# A nanobody at the surface of a YlxR domain

The target was a YlxR domain-containing protein from the Terrabacteria group: MKHVPLRMCVACRKRRPKGELLRVVLTEGGFLLDPTGKLPGRGAYVCPDNPDCWTEKKLRRFAGGRAKALSEALMAHLGGKDGQNTHLPAG

The starting binder was a nanobody: QVQLVESGGGLVQAGGSLRLSCAASGSISRYTLMGWYRQAPGKQRELVAAINSAGVTVYADSVKGRFTLSRDNAKNTVYLQMNSLKPEDTAVYYCNVATRREYWGQGTQVTVSS

Computed backbone of the complex, before any changes:
């Protein structure tokens, strides 16, 4: 079998193929969402298809005091149809 | 639908400075990452710098200490201050907005002469 790189989601801890996960880059100033996988730096991974993985509580073990900010960023990036975290699109 | 308006490119001599700007408009009221990529002739497009709405930034190693990316959230605009320019910085610079989709500007030429 050919090797497929696996990574663990930091919220639910399931291992999935790397390409199925949203990369998050750790910087001295905080987290950056890296949907293309091209940003430099250390990466962590989150399920982009499971909203339970974007909650502050699920992210606290990984992100500590930055879990709220990471949760808000994930919900803004992954929630809604046009990047909004609501069913009332701006249009 | 996000529309991007880039400005600020041009010709400058080595050691000089330029400031690029990119204003985002359209139906997106929330986005997490804006930045700049560049592509020189015969090379692949590469990241220059990216910034989120909280001001967290990342820079390519080749521009650290010379380029500064900043963001005006009220105007949905990012500014790339490019100092100490070198001939190897010559490229087309593209604004990029990454939400659930990627949006790209048309590109602005930066040319640094010896």
């Amino acid at each position: 079998m050919k090797h497929v790189p696996l990574r663990m989601c930091v919220a639910c801890r399931k291992r999935r193929p790397k390409g199925e996960l949203l990369r998050v880059v750790l910087t001295e100033g905080g987290f950056l969402l890296d949907p293309t996988g091209k940003l430099p730096g250390r990466g962590a991974y989150v399920c982009p298809d499971n909203p339970d993985c974007w909650t502050e509580k699920k992210l606290r073990r990984f992100a500590g005091g930055r879990a709220k900010a990471l949760s808000e960023a994930l919900m803004a990036h992954l929630g809604g149809k046009d990047g909004q975290n609501t069913h009332l699109p701006a249009g | 639908q996000v529309q991007l308006v880039e400005s600020g490119g041009g010709l400058v001599q080595a050691g000089g400075s330029l400031r690029l700007s990119c204003a985002a408009s359209g139906s997106i009221s929330r986005y997490t990452l804006m930045g700049w990529y560049r592509q020189a002739p015969g090379k692949q497009r590469e990241l220059v710098a990216a910034i989120n709405s909280a001001g967290v930034t990342v820079y390519a190693d080749s521009v650290k200490g010379r380029f500064t990316l900043s963001r005006d959230n009220a105007k949905n605009t990012v500014y790339l201050q490019m100092n100490s320019l070198k001939p190897e910085d010559t490229a087309v610079y593209y604004c990029n907005v990454a939400t659930r989709r990627e949006y790209w500007g048309q590109g602005t030429q930066v040319t640094v002469s010896s």

The site centred on target strands bearing Thr27 and Gly30 through Leu33. Beside them lay a loop carrying Pro35, Thr36, Lys38, Leu39 and Pro40, and a helix bearing Ala73, Ala76 and His77. The nanobody approached with its framework and its binding loops, CDR1, CDR2 and CDR3. Residues are numbered sequentially along each chain, not by an antibody scheme.

All structures and binding outcomes were computed, not measured. Each mutant was made from the running best, initially the starting design, and replaced it only if predicted to bind better.

## CDR1 and CDR2 at the target's strands

The first mutant changed binder Arg30 to His, Ala50 to Ser and Tyr59 to Val. Arg30 had no stable partner, while Ala50 grazed target Leu39 and Tyr59 grazed target Pro40. When these changes were put into the binder, predicted affinity fell. The complex could not be modelled reliably, and such faint original contacts did not explain the loss.

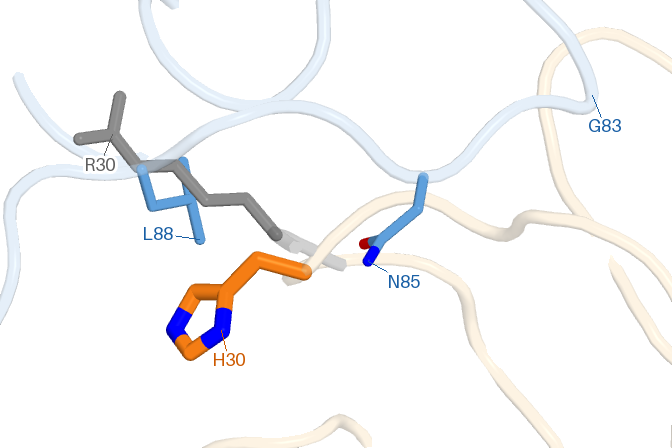
Arg30 to His near target Gly83, Asn85 and Leu88, with the old side chain gray, the new one orange and target residues blue. The close-ups each come from a single predicted structure, whose polar contacts are dashed; the text follows the consensus of the predictions, so the two can differ.

Next, binder Ser29 went to Thr and Val56 to Ser. Ser29 had brushed target Gln84, and Val56 had rested against target Thr27, Gly29, Gly30 and Leu32. Once both were in the sequence, computed affinity was lower. No dependable pose emerged, but a small polar serine would probably cover this patch of glycines and leucine poorly.

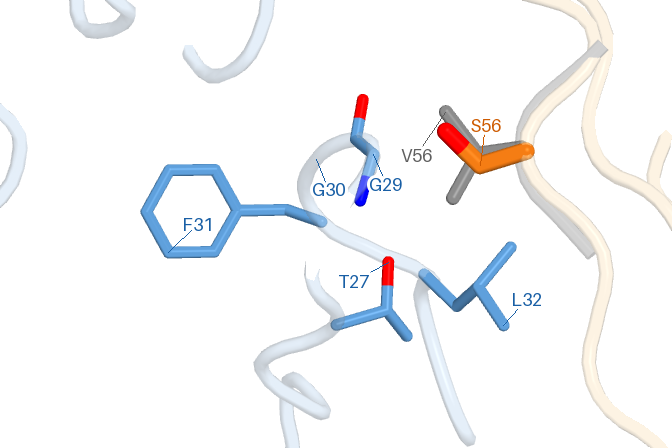
Val56 to Ser, laid onto the earlier pose beside target Thr27, Gly29, Gly30 and Leu32.

Another mutant changed the same Val56 to Met, along with the binder's unengaged Arg30 to Asn. Grafting these onto the running best left its predicted grip about the same. Met56 lay against target Gly30, Phe31 and Leu32, while binder Asn52 lost its hydrogen bond to the Phe31 backbone. A flexible nonpolar side chain seemed an adequate substitute, but neither change was kept.

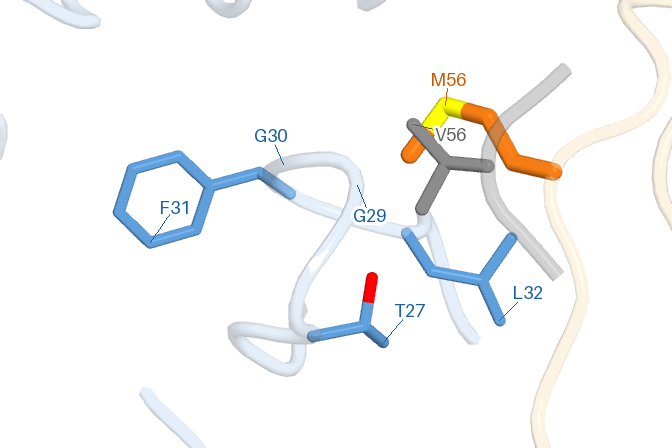
Val56 to Met beside target Gly30, Phe31 and Leu32.

In CDR1, Ser29 to Ile was paired with Leu33 to Ile. The serine had only skimmed target Gln84, whereas the leucine had leaned on target Leu39. Given these changes, predicted binding rose, and the mutant became the running best. Ile29 reached target Ala76, and Ile33 met target Leu32 and Leu33. Either new nonpolar contact could have supplied the gain.

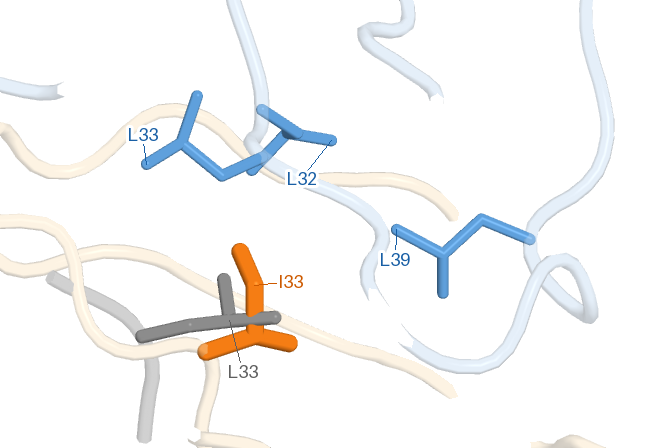
Binder Leu33 to Ile among target Leu32, Leu33 and Leu39.

## The end of the helix and the Leu32 patch

Binder Asn52 was then changed to Ile and Arg100 to Ser. Asn52 had touched target Leu32 and hydrogen-bonded to the Phe31 backbone; Arg100 had bonded to the backbone of target His77, Leu78 and Gly80. In this mutant, the modelled interaction was greatly weakened, with no trustworthy pose. Lost hydrogen bonds were a plausible cause, since isoleucine's side chain cannot form them and serine lacks arginine's reach.

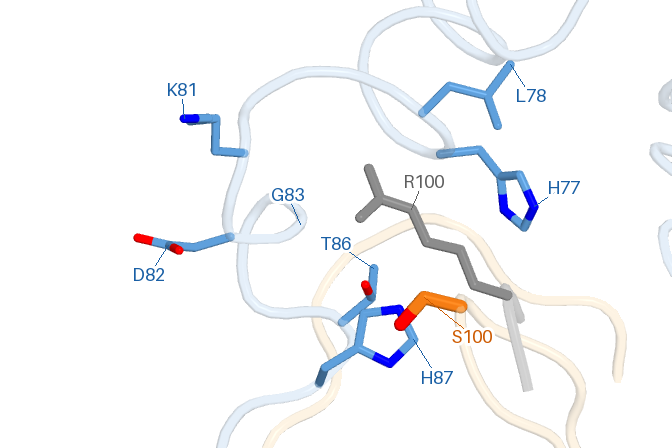
Arg100 to Ser, laid onto the earlier pose near target His77 and Leu78.

The next mutant combined binder Arg30 to Val, Thr57 to Asn and Val58 to Ile. Arg30 had been free, Thr57 had grazed target Thr27 and Leu32, and Val58 had sat on target Leu32 and Pro40. When these went into the binder, predicted affinity roughly held. The new residues kept the same partners, which probably explained the indifference, and the running best stood.

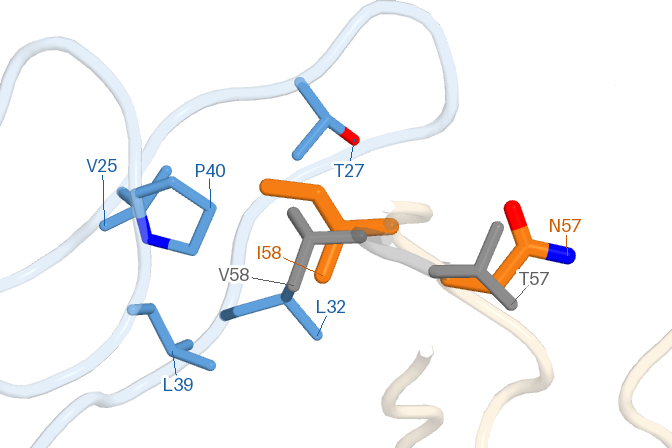
Val58 to Ile and Thr57 to Asn beside target Thr27, Leu32 and Pro40.

Binder Ile29, which lay against target Ala76, was returned to Ser, while the unpartnered Arg30 went to Lys. With both in the sequence, expected affinity was lower, and the binder's placement was uncertain. Losing the Ala76 contact may have mattered in this setting, where position 30 remained long and charged.

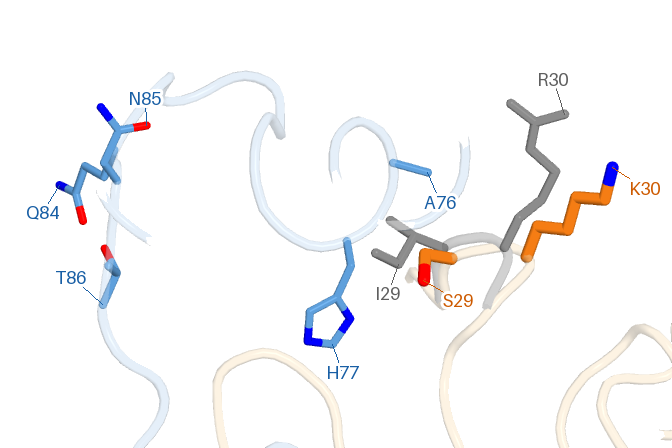
Ile29 to Ser and Arg30 to Lys near target Ala76 and His77.

Binder Ile33 to Leu was then tried with Val58 to Ile and Thr99 to Ser. Ile33 had contacted target Leu32 and Leu33, Val58 had met target Leu32 and Pro40, and Thr99 had brushed target Pro35 and His77. Grafting these onto the running best improved its predicted grip, and all were carried forward.

The restored leucine spanned target Leu32 and Leu39, while Ile58 and Ser99 kept their predecessors' partners. Binder Tyr31 gained contact with target Ala76, although binder Asn52 lost its backbone hydrogen bond to the target. A better overall nonpolar fit seemed likely, but no single change could be credited.

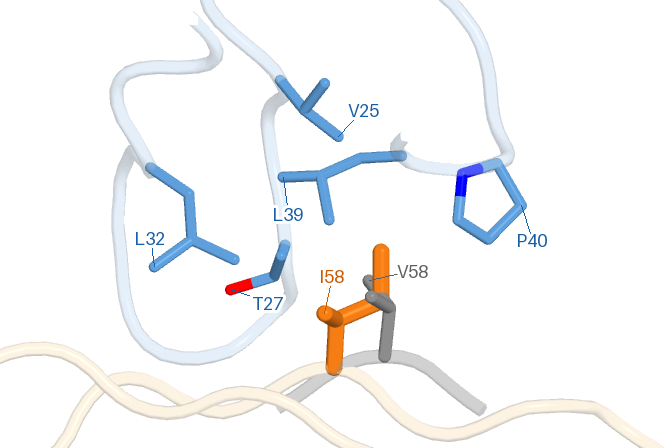
Val58 to Ile beside target Thr27, Leu32, Leu39 and Pro40.

## Lys38 and the face of the helix

The following mutant changed binder Ile28 to Thr, Arg100 to Asn and Glu102 to Gln. Ile28 had lightly touched the target's tail around His87, and Arg100 by now only skimmed target His77 and Gly80 through Asp82. Glu102 had rested on target Thr36 and formed a salt bridge with Lys38. Given these changes, computed binding dropped sharply. No reliable pose was found, but neutral glutamine could not have kept the salt bridge, a likely contributor.

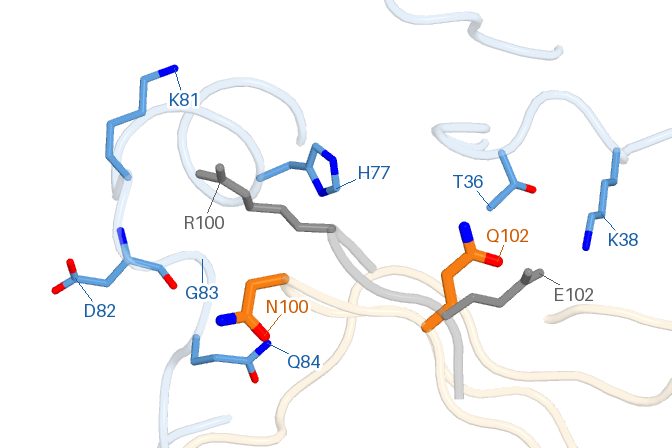
Arg100 to Asn and Glu102 to Gln, laid onto the earlier pose near target Thr36, Lys38 and His77.

Binder Ile29 to Ser was next combined with Arg30 to Gly. Ile29 had by then settled against target His77, and Arg30 had grazed target Ala76. In this mutant, the predicted interaction was strengthened, making it the running best.

Ser29 had no lasting contact and Gly30 only brushed Ala76. Neighbouring Tyr31, however, gained a hydrogen bond to the backbone of target Leu33 and pressed against that residue and His77. Since Ser29 had earlier accompanied a loss when paired with Lys30, glycine's backbone freedom may have helped seat the tyrosine, though the surrounding sequence also differed.

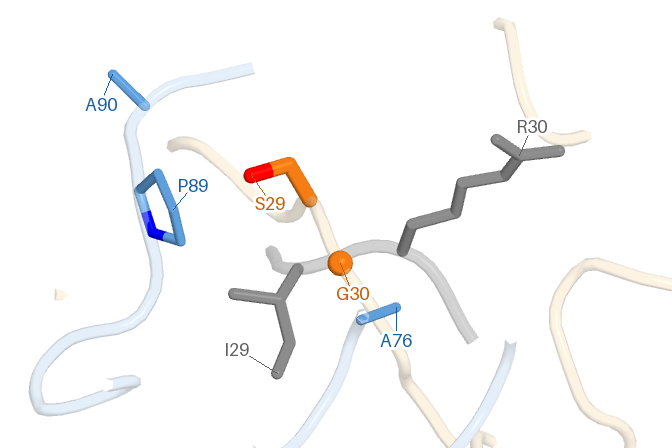
Ile29 to Ser and Arg30 to Gly near target Ala76, Pro89 and Ala90, with the old binder laid onto the new pose.

Binder Ile58, lying on target Thr27, Leu32 and Pro40, was changed to Leu, and Glu102, the partner of target Thr36 and Lys38, to Ala. When these were introduced, predicted affinity fell steeply. Leu58 kept those contacts and added target Leu39, whereas Ala102 scarcely reached Thr36 and made no salt bridge. The missing charge pair was the likelier cause.

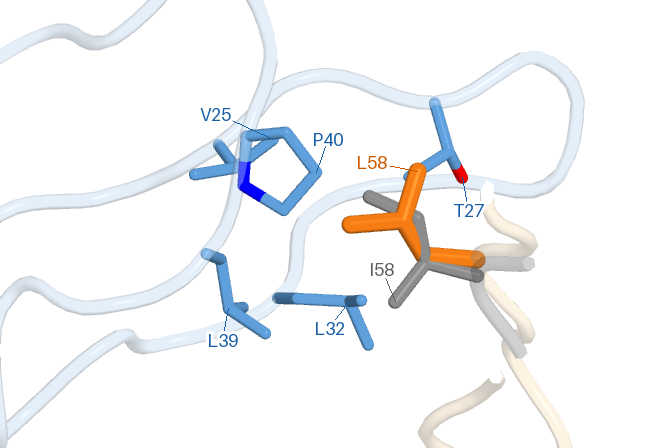
Ile58 to Leu beside target Thr27, Leu32, Leu39 and Pro40.

Then came binder Ser29 to Ala, Tyr31 to Lys and Asn52 to Arg. Ser29 had been free, and Asn52 had touched target Leu32. Tyr31, besides its hydrogen bond, had nestled among target Leu33, Pro35, Ala73 and His77. Once these changes were in place, computed affinity was far lower, and no convincing complex formed. Losing the aromatic ring and bringing long cations to largely nonpolar surfaces could both have hurt.

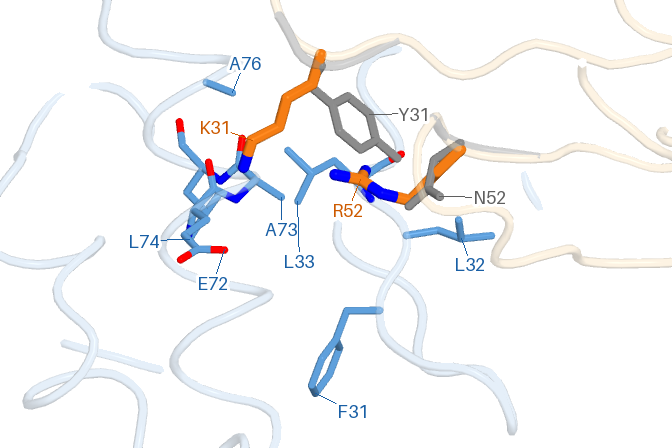
Tyr31 to Lys and Asn52 to Arg, laid onto the earlier pose near target Leu32, Leu33 and Ala73.

Another mutant carried binder Ser27 to Gly, Gly30 to Tyr and Glu102 to Gln. Ser27 had grazed target Leu88, Gly30 had grazed target Ala76, and Glu102 had held target Thr36 and Lys38. Grafting these onto the running best greatly loosened its modelled grip and left the pose unresolved. Removing the charge was again suspect, although a bulky residue at 30 might also have disturbed CDR1.

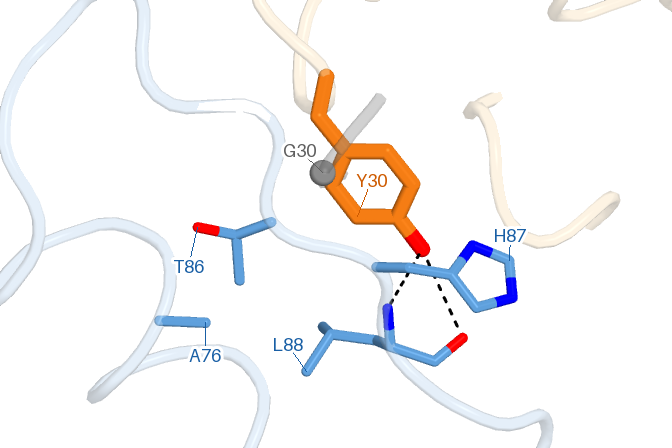
Gly30 to Tyr near target Ala76, Thr86, His87 and Leu88.

Binder Glu102 to Asp was tried with Ser29 to Asp and Gly30 to Ala. As before, Glu102 had engaged target Thr36 and Lys38, Ser29 had been free, and Gly30 had skimmed target Ala76. Given these changes, predicted binding dropped a long way.

Asp102 retained the salt bridge and hydrogen-bonded to Thr36, Asp29 bonded to target His77, and binder Trp104 met Lys38. Yet the pose shifted, Ala30 had no steady partner, and binder Tyr31 lost its bond to the target backbone. The shorter acid or the loss of glycine may have displaced the binder at a cost the new contacts could not repay.

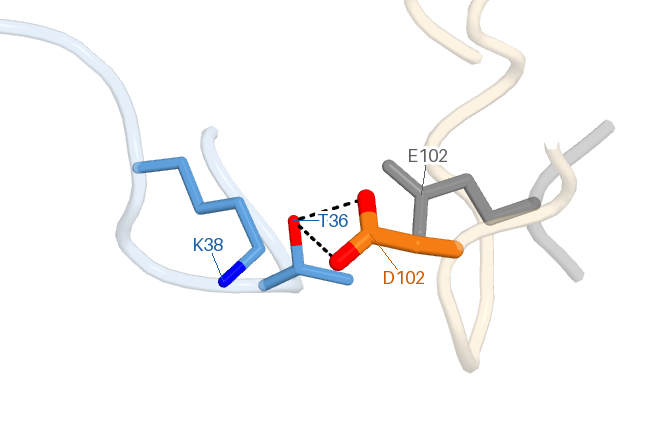
Glu102 to Asp beside target Thr36 and Lys38.

## CDR2 and the margins of the nonpolar patch

The binder's free Ser29 was again changed to Asp, this time with Ala50 to Gly. Ala50 had lightly touched target Leu39. In this mutant, the computed interaction was weakened. Neither new residue held a contact, so the cause was unclear, though alanine's methyl group may have helped fill the interface or steady its strand.

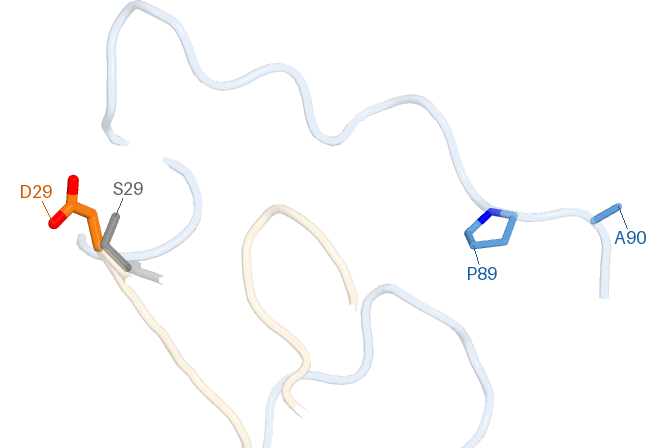
Ser29 to Asp near target Pro89 and Ala90.

Binder Val56 to Ile came with Ala98 to Gly and Tyr103 to Phe. Val56 had covered target Gly29, Gly30 and Leu32, Ala98 had brushed target Pro35 and Thr36, and Tyr103 had no regular partner. When these were put in, predicted affinity fell heavily. Ile56 kept valine's contacts, while Gly98 and Phe103 made no stable ones. The contacts hardly accounted for so large a loss; glycine may have made CDR3 too mobile.

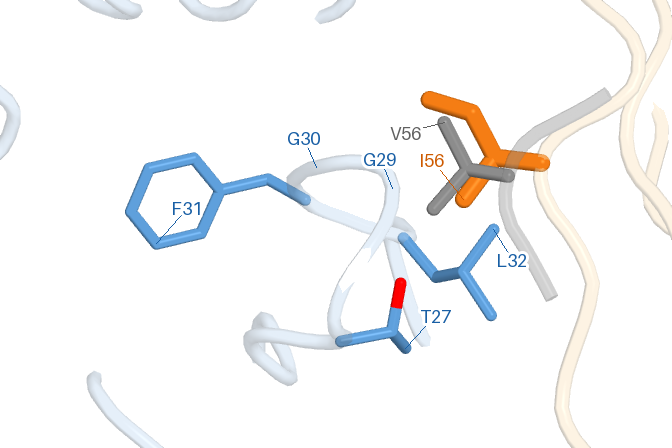
Val56 to Ile beside target Gly29, Gly30 and Leu32.

A further mutant changed binder Thr32 to Tyr, Asn52 to Asp and Thr57 to Leu. Thr32 had been unengaged, Asn52 had lain against target Leu32, and Thr57 had grazed target Thr27 and Leu32. Once these were in the sequence, expected affinity was higher, and the mutant became the running best.

Tyr32 found no steady partner, Asp52 stayed on Leu32, and Leu57 just reached Thr27. The pose shifted, however, and binder Ile58 gained contact with target Leu39. The benefit was perhaps indirect, arising from how the binder sat, and could not be assigned to one change.

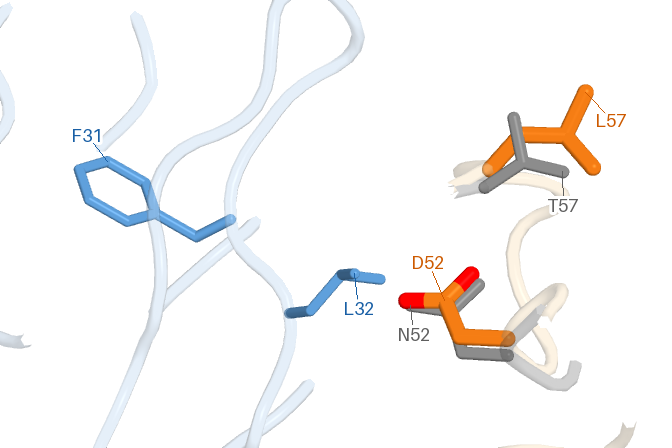
Asn52 to Asp and Thr57 to Leu beside target Phe31 and Leu32.

Binder Ile58 to Val was paired with Ser99 to Thr. Ile58 had spanned target Thr27, Leu32, Leu39 and Pro40, while Ser99 had skimmed target Pro35 and His77. Grafting these reversions onto the running best loosened its predicted grip. Thr99 made the same faint contacts, but Val58 no longer reached Leu39 or Pro40. In this pose, isoleucine's extra carbon apparently helped bridge the target's strands and loop.

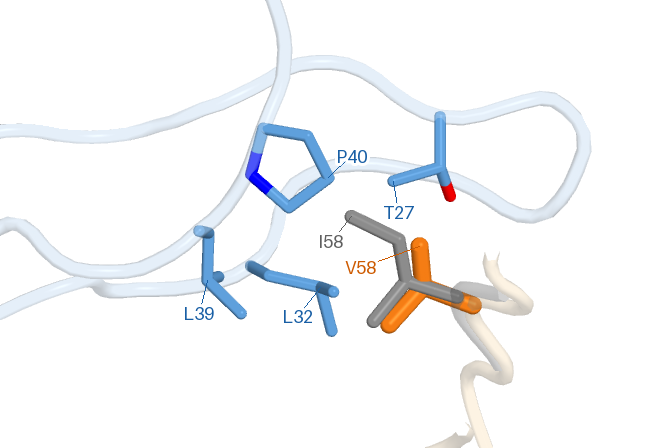
Ile58 to Val beside target Thr27, Leu32, Leu39 and Pro40.

## The whole interface

The best design overall, predicted to bind far better than the start, carried Arg30 to Gly, Thr32 to Tyr, Asn52 to Asp, Thr57 to Leu, Val58 to Ile and Thr99 to Ser.

Its sequence was: QVQLVESGGGLVQAGGSLRLSCAASGSISGYYLMGWYRQAPGKQRELVAAIDSAGVLIYADSVKGRFTLSRDNAKNTVYLQMNSLKPEDTAVYYCNVASRREYWGQGTQVTVSS

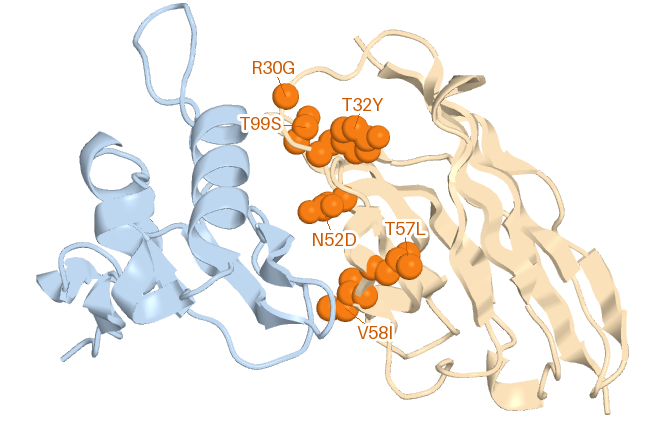
The final complex, with the target pale blue, the binder pale orange and side chains that differ from the start as orange spheres.

The predictions favored nonpolar cover for target Leu32, Leu39 and Pro40, supplied by binder Leu33, Leu47 and Ile58, with Val56 extending over target Gly29 and Gly30. They favored a tyrosine at binder position 31, lying against the helix and hydrogen-bonded to the backbone of target Leu33, with a flexible glycine before it. At target Thr36 and Lys38 they favored glutamate at binder position 102, with binder Tyr37 also resting on the lysine. Binder Asp52 touched target Leu32, and binder Arg100 bonded to the backbone of target His77.

The predictions disfavored mutants that neutralized or shortened Glu102, shortened Arg100, put cations at 31 and 52 or serine at 56, or replaced the small alanines at 50 and 98. Because every mutant combined changes, these preferences remained inferences. Extra contacts alone did not ensure better predicted binding: the most favored designs kept the nonpolar cover, the seated tyrosine and the salt bridge together.